Student: The target is a histidine-containing phosphotransfer protein from Solanoideae.

Target sequence: MMEDGAMGLINNEFEHLMISKRAEDPQFVVETIQEYCAEVKAILSQMKNDIATPDVEFSPLVASCDLVKKKSTRIGCELVISTCMLLIGACDERNKKKFSQTLELLKKDFSTTQSQLETYAWLERRIINVQVDQAESSGF

Starting minibinder sequence: MKTAAEQLRELRRRVRREERRYRGTPALRPAFRKARLILSALRDPGGSIPPSKILTGIALTENLLRQAYRRAAQ

Modelled complex:
């Protein structure tokens, strides 16, 4: 059996979700990807600001890590999930330096994942446009 | 080492062959329709699509069909 999906960053739960929803709402795929990327990027920015404060509280940081993990699990972004678990570990140790280093790794992993998700959304938009063009040509 | 364009041509031939083989299996029809749509969206006579996007499209098509076969085998 081949490993994960061919790219290794996005698992089969993502593709199952997209196949099942596409027939009902072709824009769902694009909107889901865009929403996920915007939400996670905002959370990562907030965590960077939080860790920079002198009296950082790790409980809110754990909640932010859990939220990123939850959103990534729903869409199947396994690389981001794995790095979130390391980040939660840094919170458990109350290790500010390890948290900052791991957050930079998470940003890198997210950037890579975002690029692949954006490629998928780009492809889905082309499919939508192909379908619209074919329908308009037939109606003409 | 195969280029993205070579891999895409191989996938087109494979999808065409498999669709013929399984045309008697209605449960697979939506997956082959989606595969054809993806392959149509990857047409690039001008060579403007970056190889990474072609490879992503190939991977999505292969995974889509793999999942459909798995589901149909249950």
């Amino acid at each position: 059996m081949m490993e994960d999906g061919a790219m290794g960053l996005i698992n089969n739960e993502f593709e199952h979700l997209m196949i099942s929803k596409r027939a009902e709402d072709p824009q769902f795929v694009v909107e889901t990807i865009q929403e996920y990327c915007a939400e996670v990027k905002a959370i990562l920015s907030q965590m960077k600001n939080d860790i920079a404060t002198p009296d950082v509280e790790f409980s809110p940081l754990v909640a932010s890590c859990d939220l990123v993990k939850k959103k990534s699990t729903r869409i199947g972004c396994e690389l981001v999930i794995s790095t979130c678990m390391l980040l939660i570990g840094a919170c458990d140790e109350r290790n500010k330096k390890k948290f900052s280093q791991t957050l930079e790794l998470l940003k890198k992993d997210f950037s890579t994942t975002q690029s692949q998700l954006e490629t998928y959304a780009w492809l889905e938009r082309r499919i939508i446009n192909v379908q619209v063009d074919q329908a308009e040509s037939s109606g003409f | 080492m195969k280029t993205a364009a070579e891999q895409l041509r191989e996938l087109r031939r494979r999808v065409r062959r498999e669709e013929r083989r399984y045309r008697g299996t209605p449960a697979l029809r939506p997956a082959f329709r989606k595969a054809r749509l993806i392959l149509s969206a990857l047409r690039d006579p001008g060579g403007s699509i970056p190889p990474s996007k072609i490879l992503t499209g190939i991977a999505l098509t292969e995974n889509l069909l793999r999942q459909a076969y798995r589901r149909a085998a249950q």

Tutor: Every structure here is predicted, and every binding outcome is inferred from those structures rather than measured.

Student: What does Q67R, in the binder's third helix, do?

Tutor: It is expected to leave affinity about the same. Gln67 rests against the target's Asn12. Arginine keeps that contact, adds a hydrogen bond to it and forms a salt bridge with target Glu15. These additions bring no clear benefit, so the starting design remains the template, the design each change is made on.

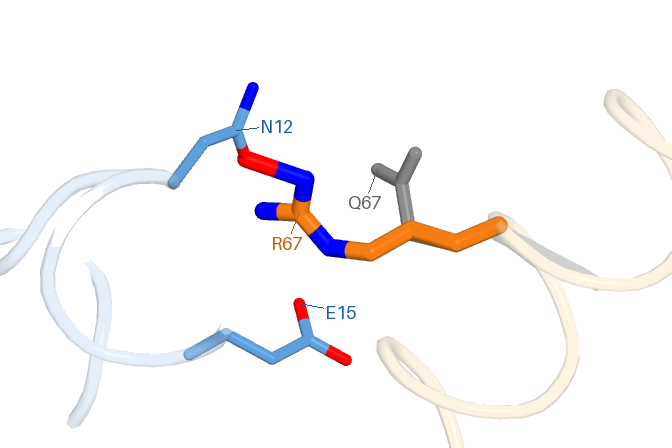
Q67R, with the old binder overlaid on the new pose, the old side chain gray, the new one orange, and target Asn12 and Glu15 blue. Here and below, any dashes link polar atoms that lie close in one sampled model; the discussion ignores those that don't recur across predictions.

Student: And T56L, in the same helix?

Tutor: Predicted affinity hardly moves. Thr56 touches the target's Thr119, and the larger, nonpolar leucine also reaches Met7 and Tyr120. Binder Lys34 loses its salt bridge to target Glu124, which may offset the extra packing. The template stays.

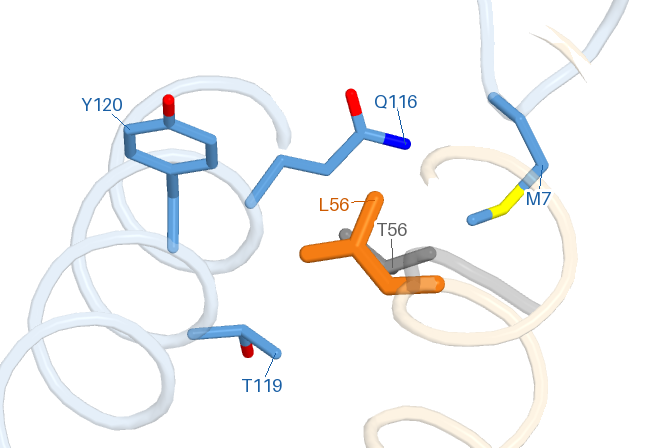
T56L beside target Met7, Gln116, Thr119 and Tyr120.

Student: What about L37Y, in the second helix?

Tutor: This is expected to reduce affinity. Leu37 lies against the target's Ile127 and Gln131. A bulky aromatic ring may fit poorly there, but the variant cannot be placed reliably on the target, so its contacts are unknown.

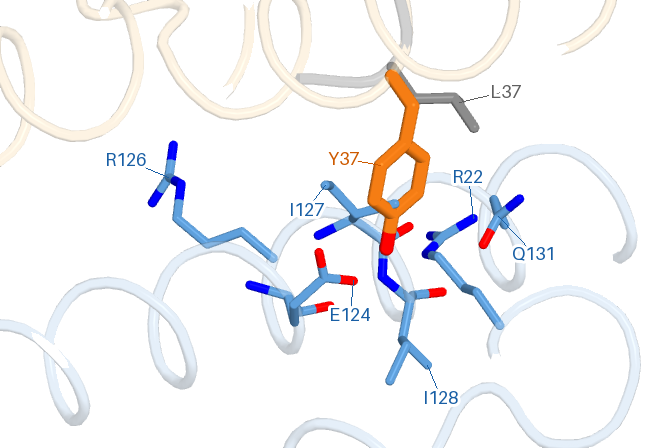
L37Y overlaid on the earlier pose, near target Arg126, Ile127 and Gln131.

Student: How do A41T and L42K fare together?

Tutor: The pair is expected to reduce affinity greatly. In the template's second helix, Ala41 touches target Arg126 and Ile127 and makes a backbone hydrogen bond to Arg126, while Leu42 meets target Leu123. Both changes bring polar groups into this largely nonpolar patch. The variant's pose is uncertain, and this step cannot separate their effects.

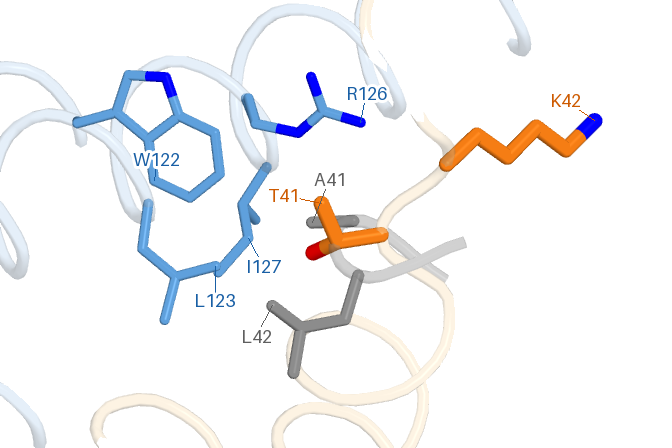
A41T and L42K overlaid on the earlier pose, with target Trp122, Leu123, Arg126 and Ile127.

Student: What happens with K53R, in the third helix?

Tutor: No real shift in affinity is expected. Both side chains are long and positive, and both lie along the target's Thr119 and Trp122. The template keeps lysine.

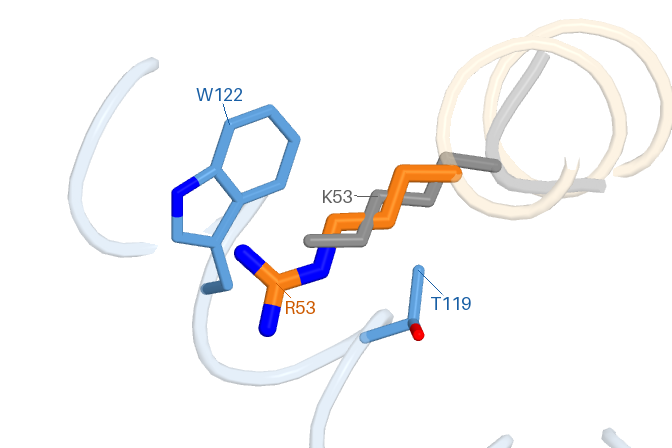
K53R next to target Thr119 and Trp122.

Student: And L37T?

Tutor: Affinity is expected to fall. Threonine is shorter and more polar than leucine, so it may cover target Ile127 and Gln131 less well, though there is no dependable pose to confirm that.

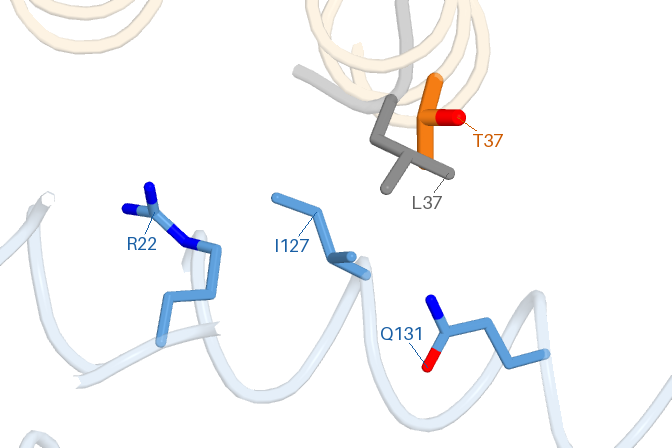
L37T with target Arg22, Ile127 and Gln131.

Student: What does A41T do alone?

Tutor: It is expected to reduce affinity, and the pose is again uncertain. Its hydroxyl may be poorly accommodated where alanine meets target Arg126 and Ile127. The loss is smaller than with L42K included, suggesting that the lysine does harm of its own.

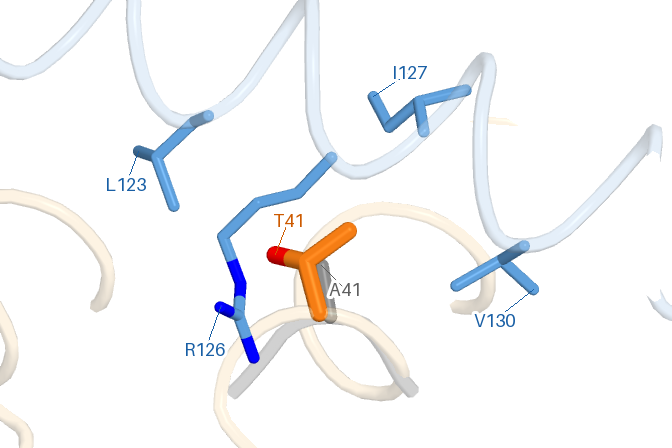
A41T among target Leu123, Arg126, Ile127 and Val130.

Student: How about I38W, also in the second helix?

Tutor: This change is expected to enhance affinity greatly. Ile38 only grazes the target's Ile127. Tryptophan spreads across Tyr120, Leu123, Glu124 and Ile127 and forms a hydrogen bond to Glu124. Its broad ring and NH donor seem well matched to a nonpolar surface edged by an acid.

Elsewhere, binder Leu60 gains contact with target Thr119 as binder Lys53 loses it, and binder Arg71 gains a hydrogen bond to target Asn12. This design becomes the template.

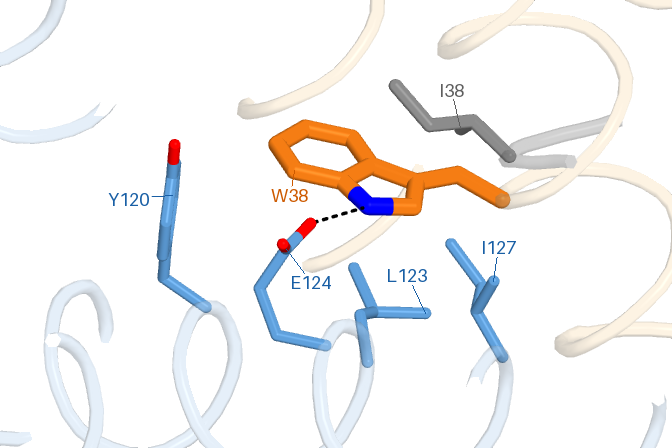
I38W with target Tyr120, Leu123, Glu124 and Ile127.

Student: What does K34T do, one helical turn away?

Tutor: It is expected to enhance affinity. Lys34 forms a salt bridge with target Glu124 but sits near the target's positive Arg22. Threonine instead touches Arg22 and forms a hydrogen bond with it, so replacing repulsion with a neutral partner plausibly outweighs the lost bridge.

Binder Leu64 also picks up target Glu15 and Ile19, and binder Arg66 reaches target Met7, although hydrogen bonds to the target's Ile10 backbone and Asn12 disappear. K34T joins I38W in the template.

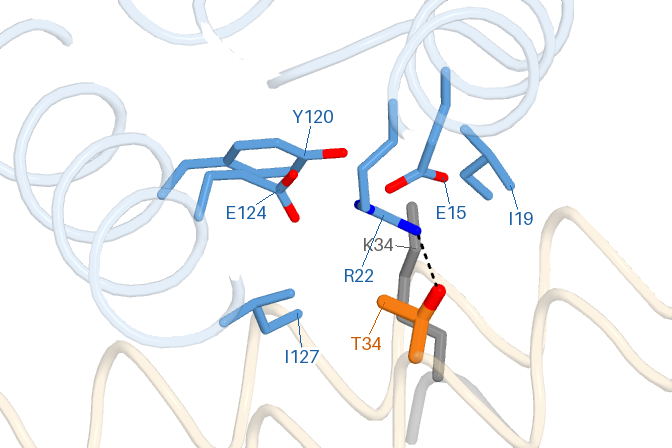
K34T near target Glu15, Ile19, Arg22 and Glu124.

Student: And L65I, in the third helix?

Tutor: Expected affinity is essentially unchanged. Neither of these similar nonpolar side chains touches the target consistently, and Leu65 stays.

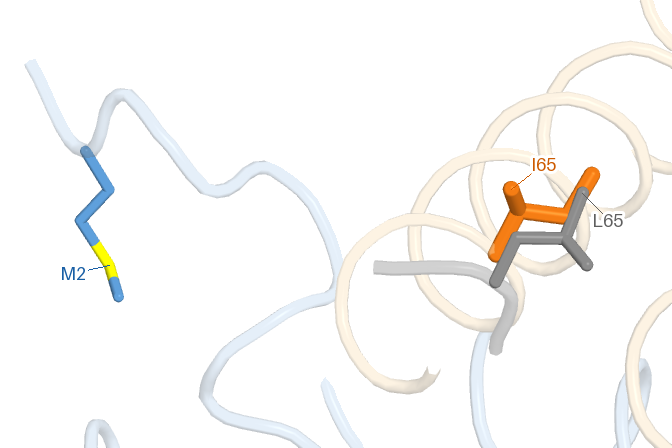
L65I shown with target Met2.

Student: What about its neighbour, with L64R?

Tutor: A large reduction in affinity is expected. Leu64 lies against target Glu15 and Ile19. Arginine gains a salt bridge to Glu15 and a hydrogen bond to target Tyr120, but gives up Ile19 and brings its charge close to target Arg22. The binder's Arg66 also leaves target Met7. As at position 34, a positive charge near Arg22 seems unwelcome.

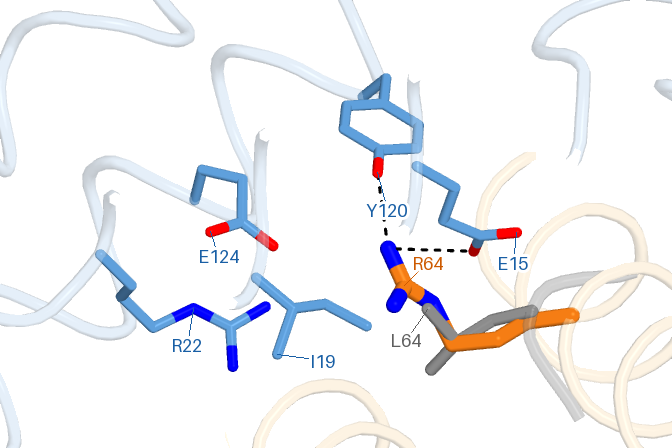
L64R among target Glu15, Ile19, Arg22 and Tyr120.

Student: What comes of combining W38I and A41M?

Tutor: Together they are expected to reduce affinity sharply. Ile38 keeps only target Tyr120, while Met41 leaves target Arg126 and takes over the patch that tryptophan covers in the template. The binder shifts: its Arg43 and Asp44 engage Arg126, but its Thr34 loses the hydrogen bond to target Arg22 and its Leu37 loses target Ile127. Covering the same patch from another position apparently does not replace tryptophan.

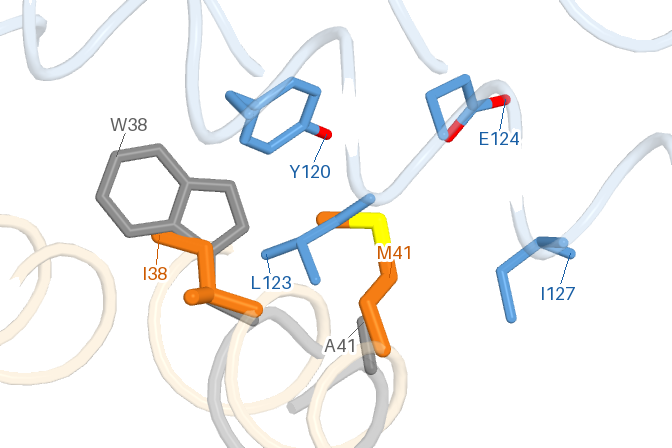
W38I and A41M, with the old binder overlaid on the new pose, beside target Tyr120, Leu123, Glu124 and Ile127.

Student: And W38H?

Tutor: That is expected to reduce affinity greatly. Histidine retains only target Leu123, losing Tyr120, Ile127 and the hydrogen bond to Glu124. It is also aromatic and can donate a hydrogen bond, so tryptophan's size and reach probably matter.

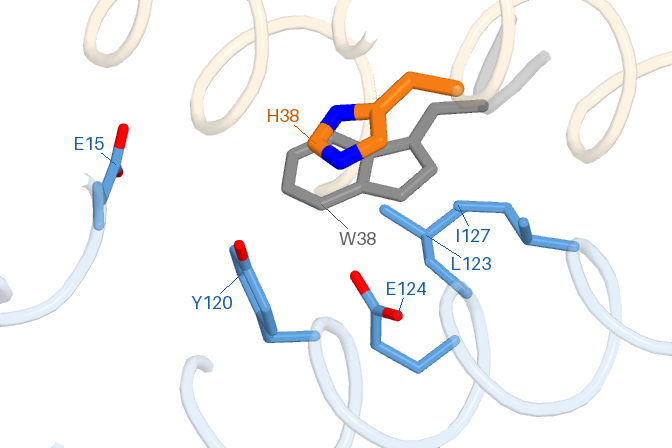
W38H with target Tyr120, Leu123, Glu124 and Ile127.

Student: How does L42F fare?

Tutor: Lower affinity is expected. Phenylalanine keeps leucine's contact with target Leu123 and adds Trp122. However, binder Trp38, Leu64 and Arg66 lose their packing against target Glu124, Ile19 and Met7, respectively. The larger ring may disturb the fit across the interface.

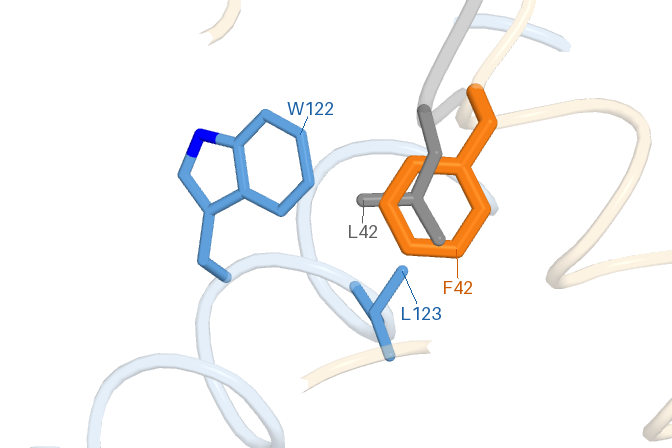
L42F beside target Trp122 and Leu123.

Student: What does L65N do?

Tutor: It is expected to reduce affinity. Neither residue has a lasting target contact, so the effect looks indirect. The same packing is lost as with L42F, despite a new salt bridge from binder Arg70 to target Asp4. Since isoleucine is tolerated here, the binder may need a nonpolar residue to support its own fold.

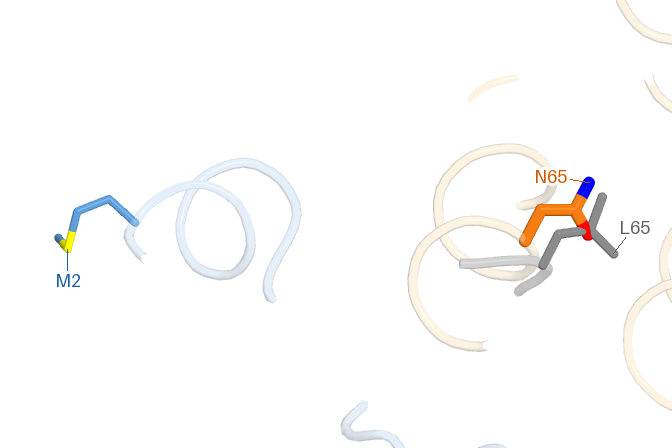
L65N shown with target Met2.

Student: And N63K, also in the third helix?

Tutor: This step is expected to lower affinity. Asn63 rests on Ala6 in a target loop, whereas the longer, charged lysine only brushes Gly5 and Leu9. Binder Trp38, Thr56 and Leu64 also lose packing against target Glu124, Gln116 and Ile19, respectively, which suggests a wider loosening.

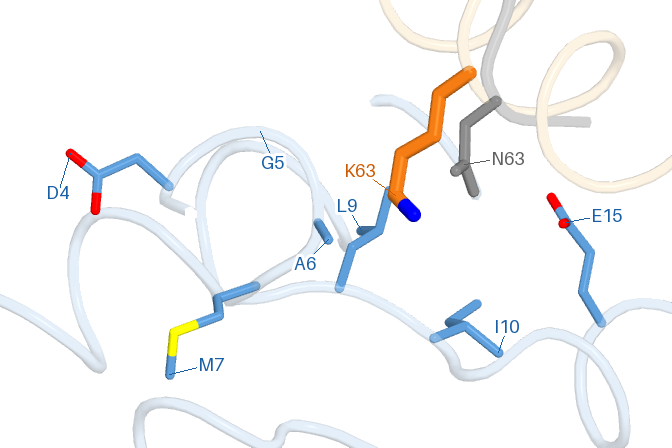
N63K near target Gly5, Ala6, Met7 and Leu9.

Student: What about L37I?

Tutor: Affinity is expected to drop steeply. Isoleucine keeps target Ile127 and adds Arg126 and Val130. Yet binder Trp38 loses both its hydrogen bond and its packing with target Glu124, and binder Ala41 loses its backbone hydrogen bond to Arg126. Branching nearer the backbone may nudge the helix out of place. With tyrosine and threonine also unfavorable, leucine's particular shape seems important.

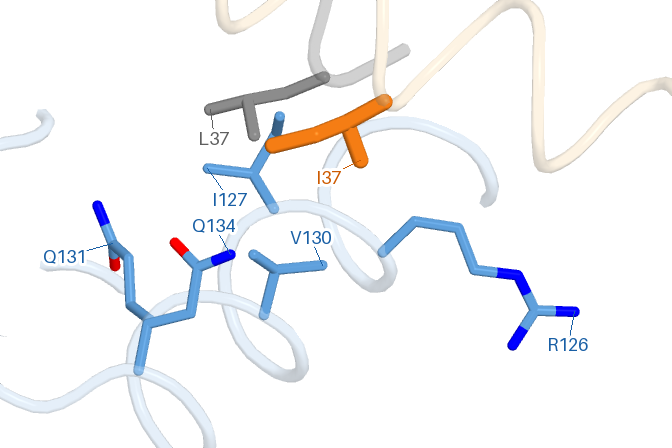
L37I with target Arg126, Ile127 and Val130.

Student: How do A41V and R70E do together?

Tutor: They are expected to enhance affinity. Val41 lacks alanine's backbone hydrogen bond to target Arg126, but still touches that residue and adds nonpolar contact with Trp122 and Leu123. In the third helix, Glu70 forms a hydrogen bond to target Asn12, which Arg70 scarcely reaches. Either change could account for the gain, and both enter the template.

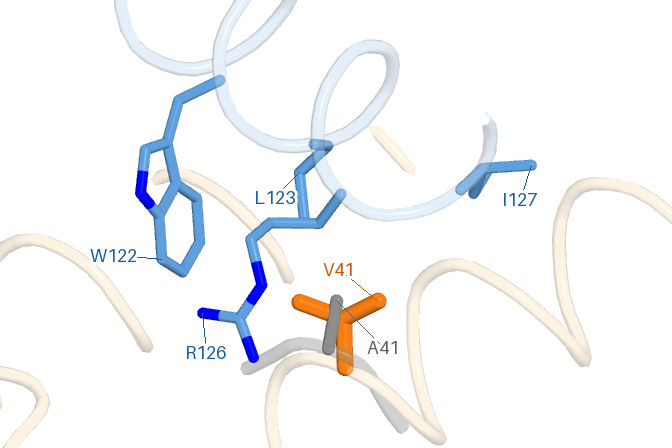
A41V among target Trp122, Leu123, Arg126 and Ile127.

Student: And L42I with R71N?

Tutor: This pair is expected to reduce affinity substantially. Ile42 touches target Trp122 instead of Leu123, and binder Val41 loses both, though it gains target Ile127 and a backbone hydrogen bond to Arg126. In the third helix, the shorter Asn71 keeps a hydrogen bond to target Asn12 but loses arginine's bond to that residue's backbone and its contact with His16. Neither change can be singled out, and the template stays.

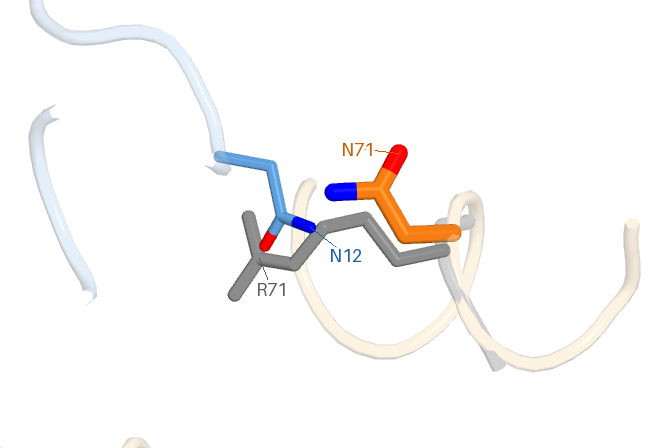
R71N beside target Asn12, with the old binder overlaid on the new pose.

Student: Which design is best overall?

Tutor: The one carrying K34T, I38W, A41V and R70E, whose predicted affinity is far above the starting design's.

Final sequence: MKTAAEQLRELRRRVRREERRYRGTPALRPAFRTARLWLSVLRDPGGSIPPSKILTGIALTENLLRQAYERAAQ

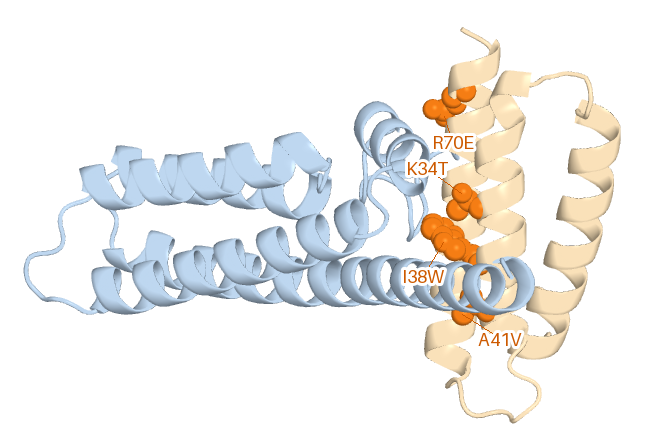
The whole final complex, with the target pale blue, the binder pale orange and the side chains that differ from the start as orange spheres.

Student: So what does this target want from a binder?

Tutor: The predictions favor close nonpolar packing along the target helix from Thr119 to Ile127. Central to this is tryptophan at binder position 38, with its hydrogen bond to target Glu124. Around it they favor leucines at 37 and 42 and a small nonpolar residue at 41, although valine's benefit is seen only alongside Glu70. Binder Ile49, Lys53, Thr56 and Leu60 help cover the same target helix.

On the target helix bearing Ile19 and Arg22, they favor uncharged partners: a small hydrogen-bonding threonine at 34 and leucine at 64. Target Asn12 takes hydrogen bonds from the binder's polar Gln67, Glu70 and Arg71.

They disfavor positive charge near target Arg22 and, in the binder, smaller residues at 38, threonine at 41, lysine at 63 and asparagine at 65. Even nonpolar swaps at 37 and 42 call for caution, because a contact gained locally can come with others lost across the interface.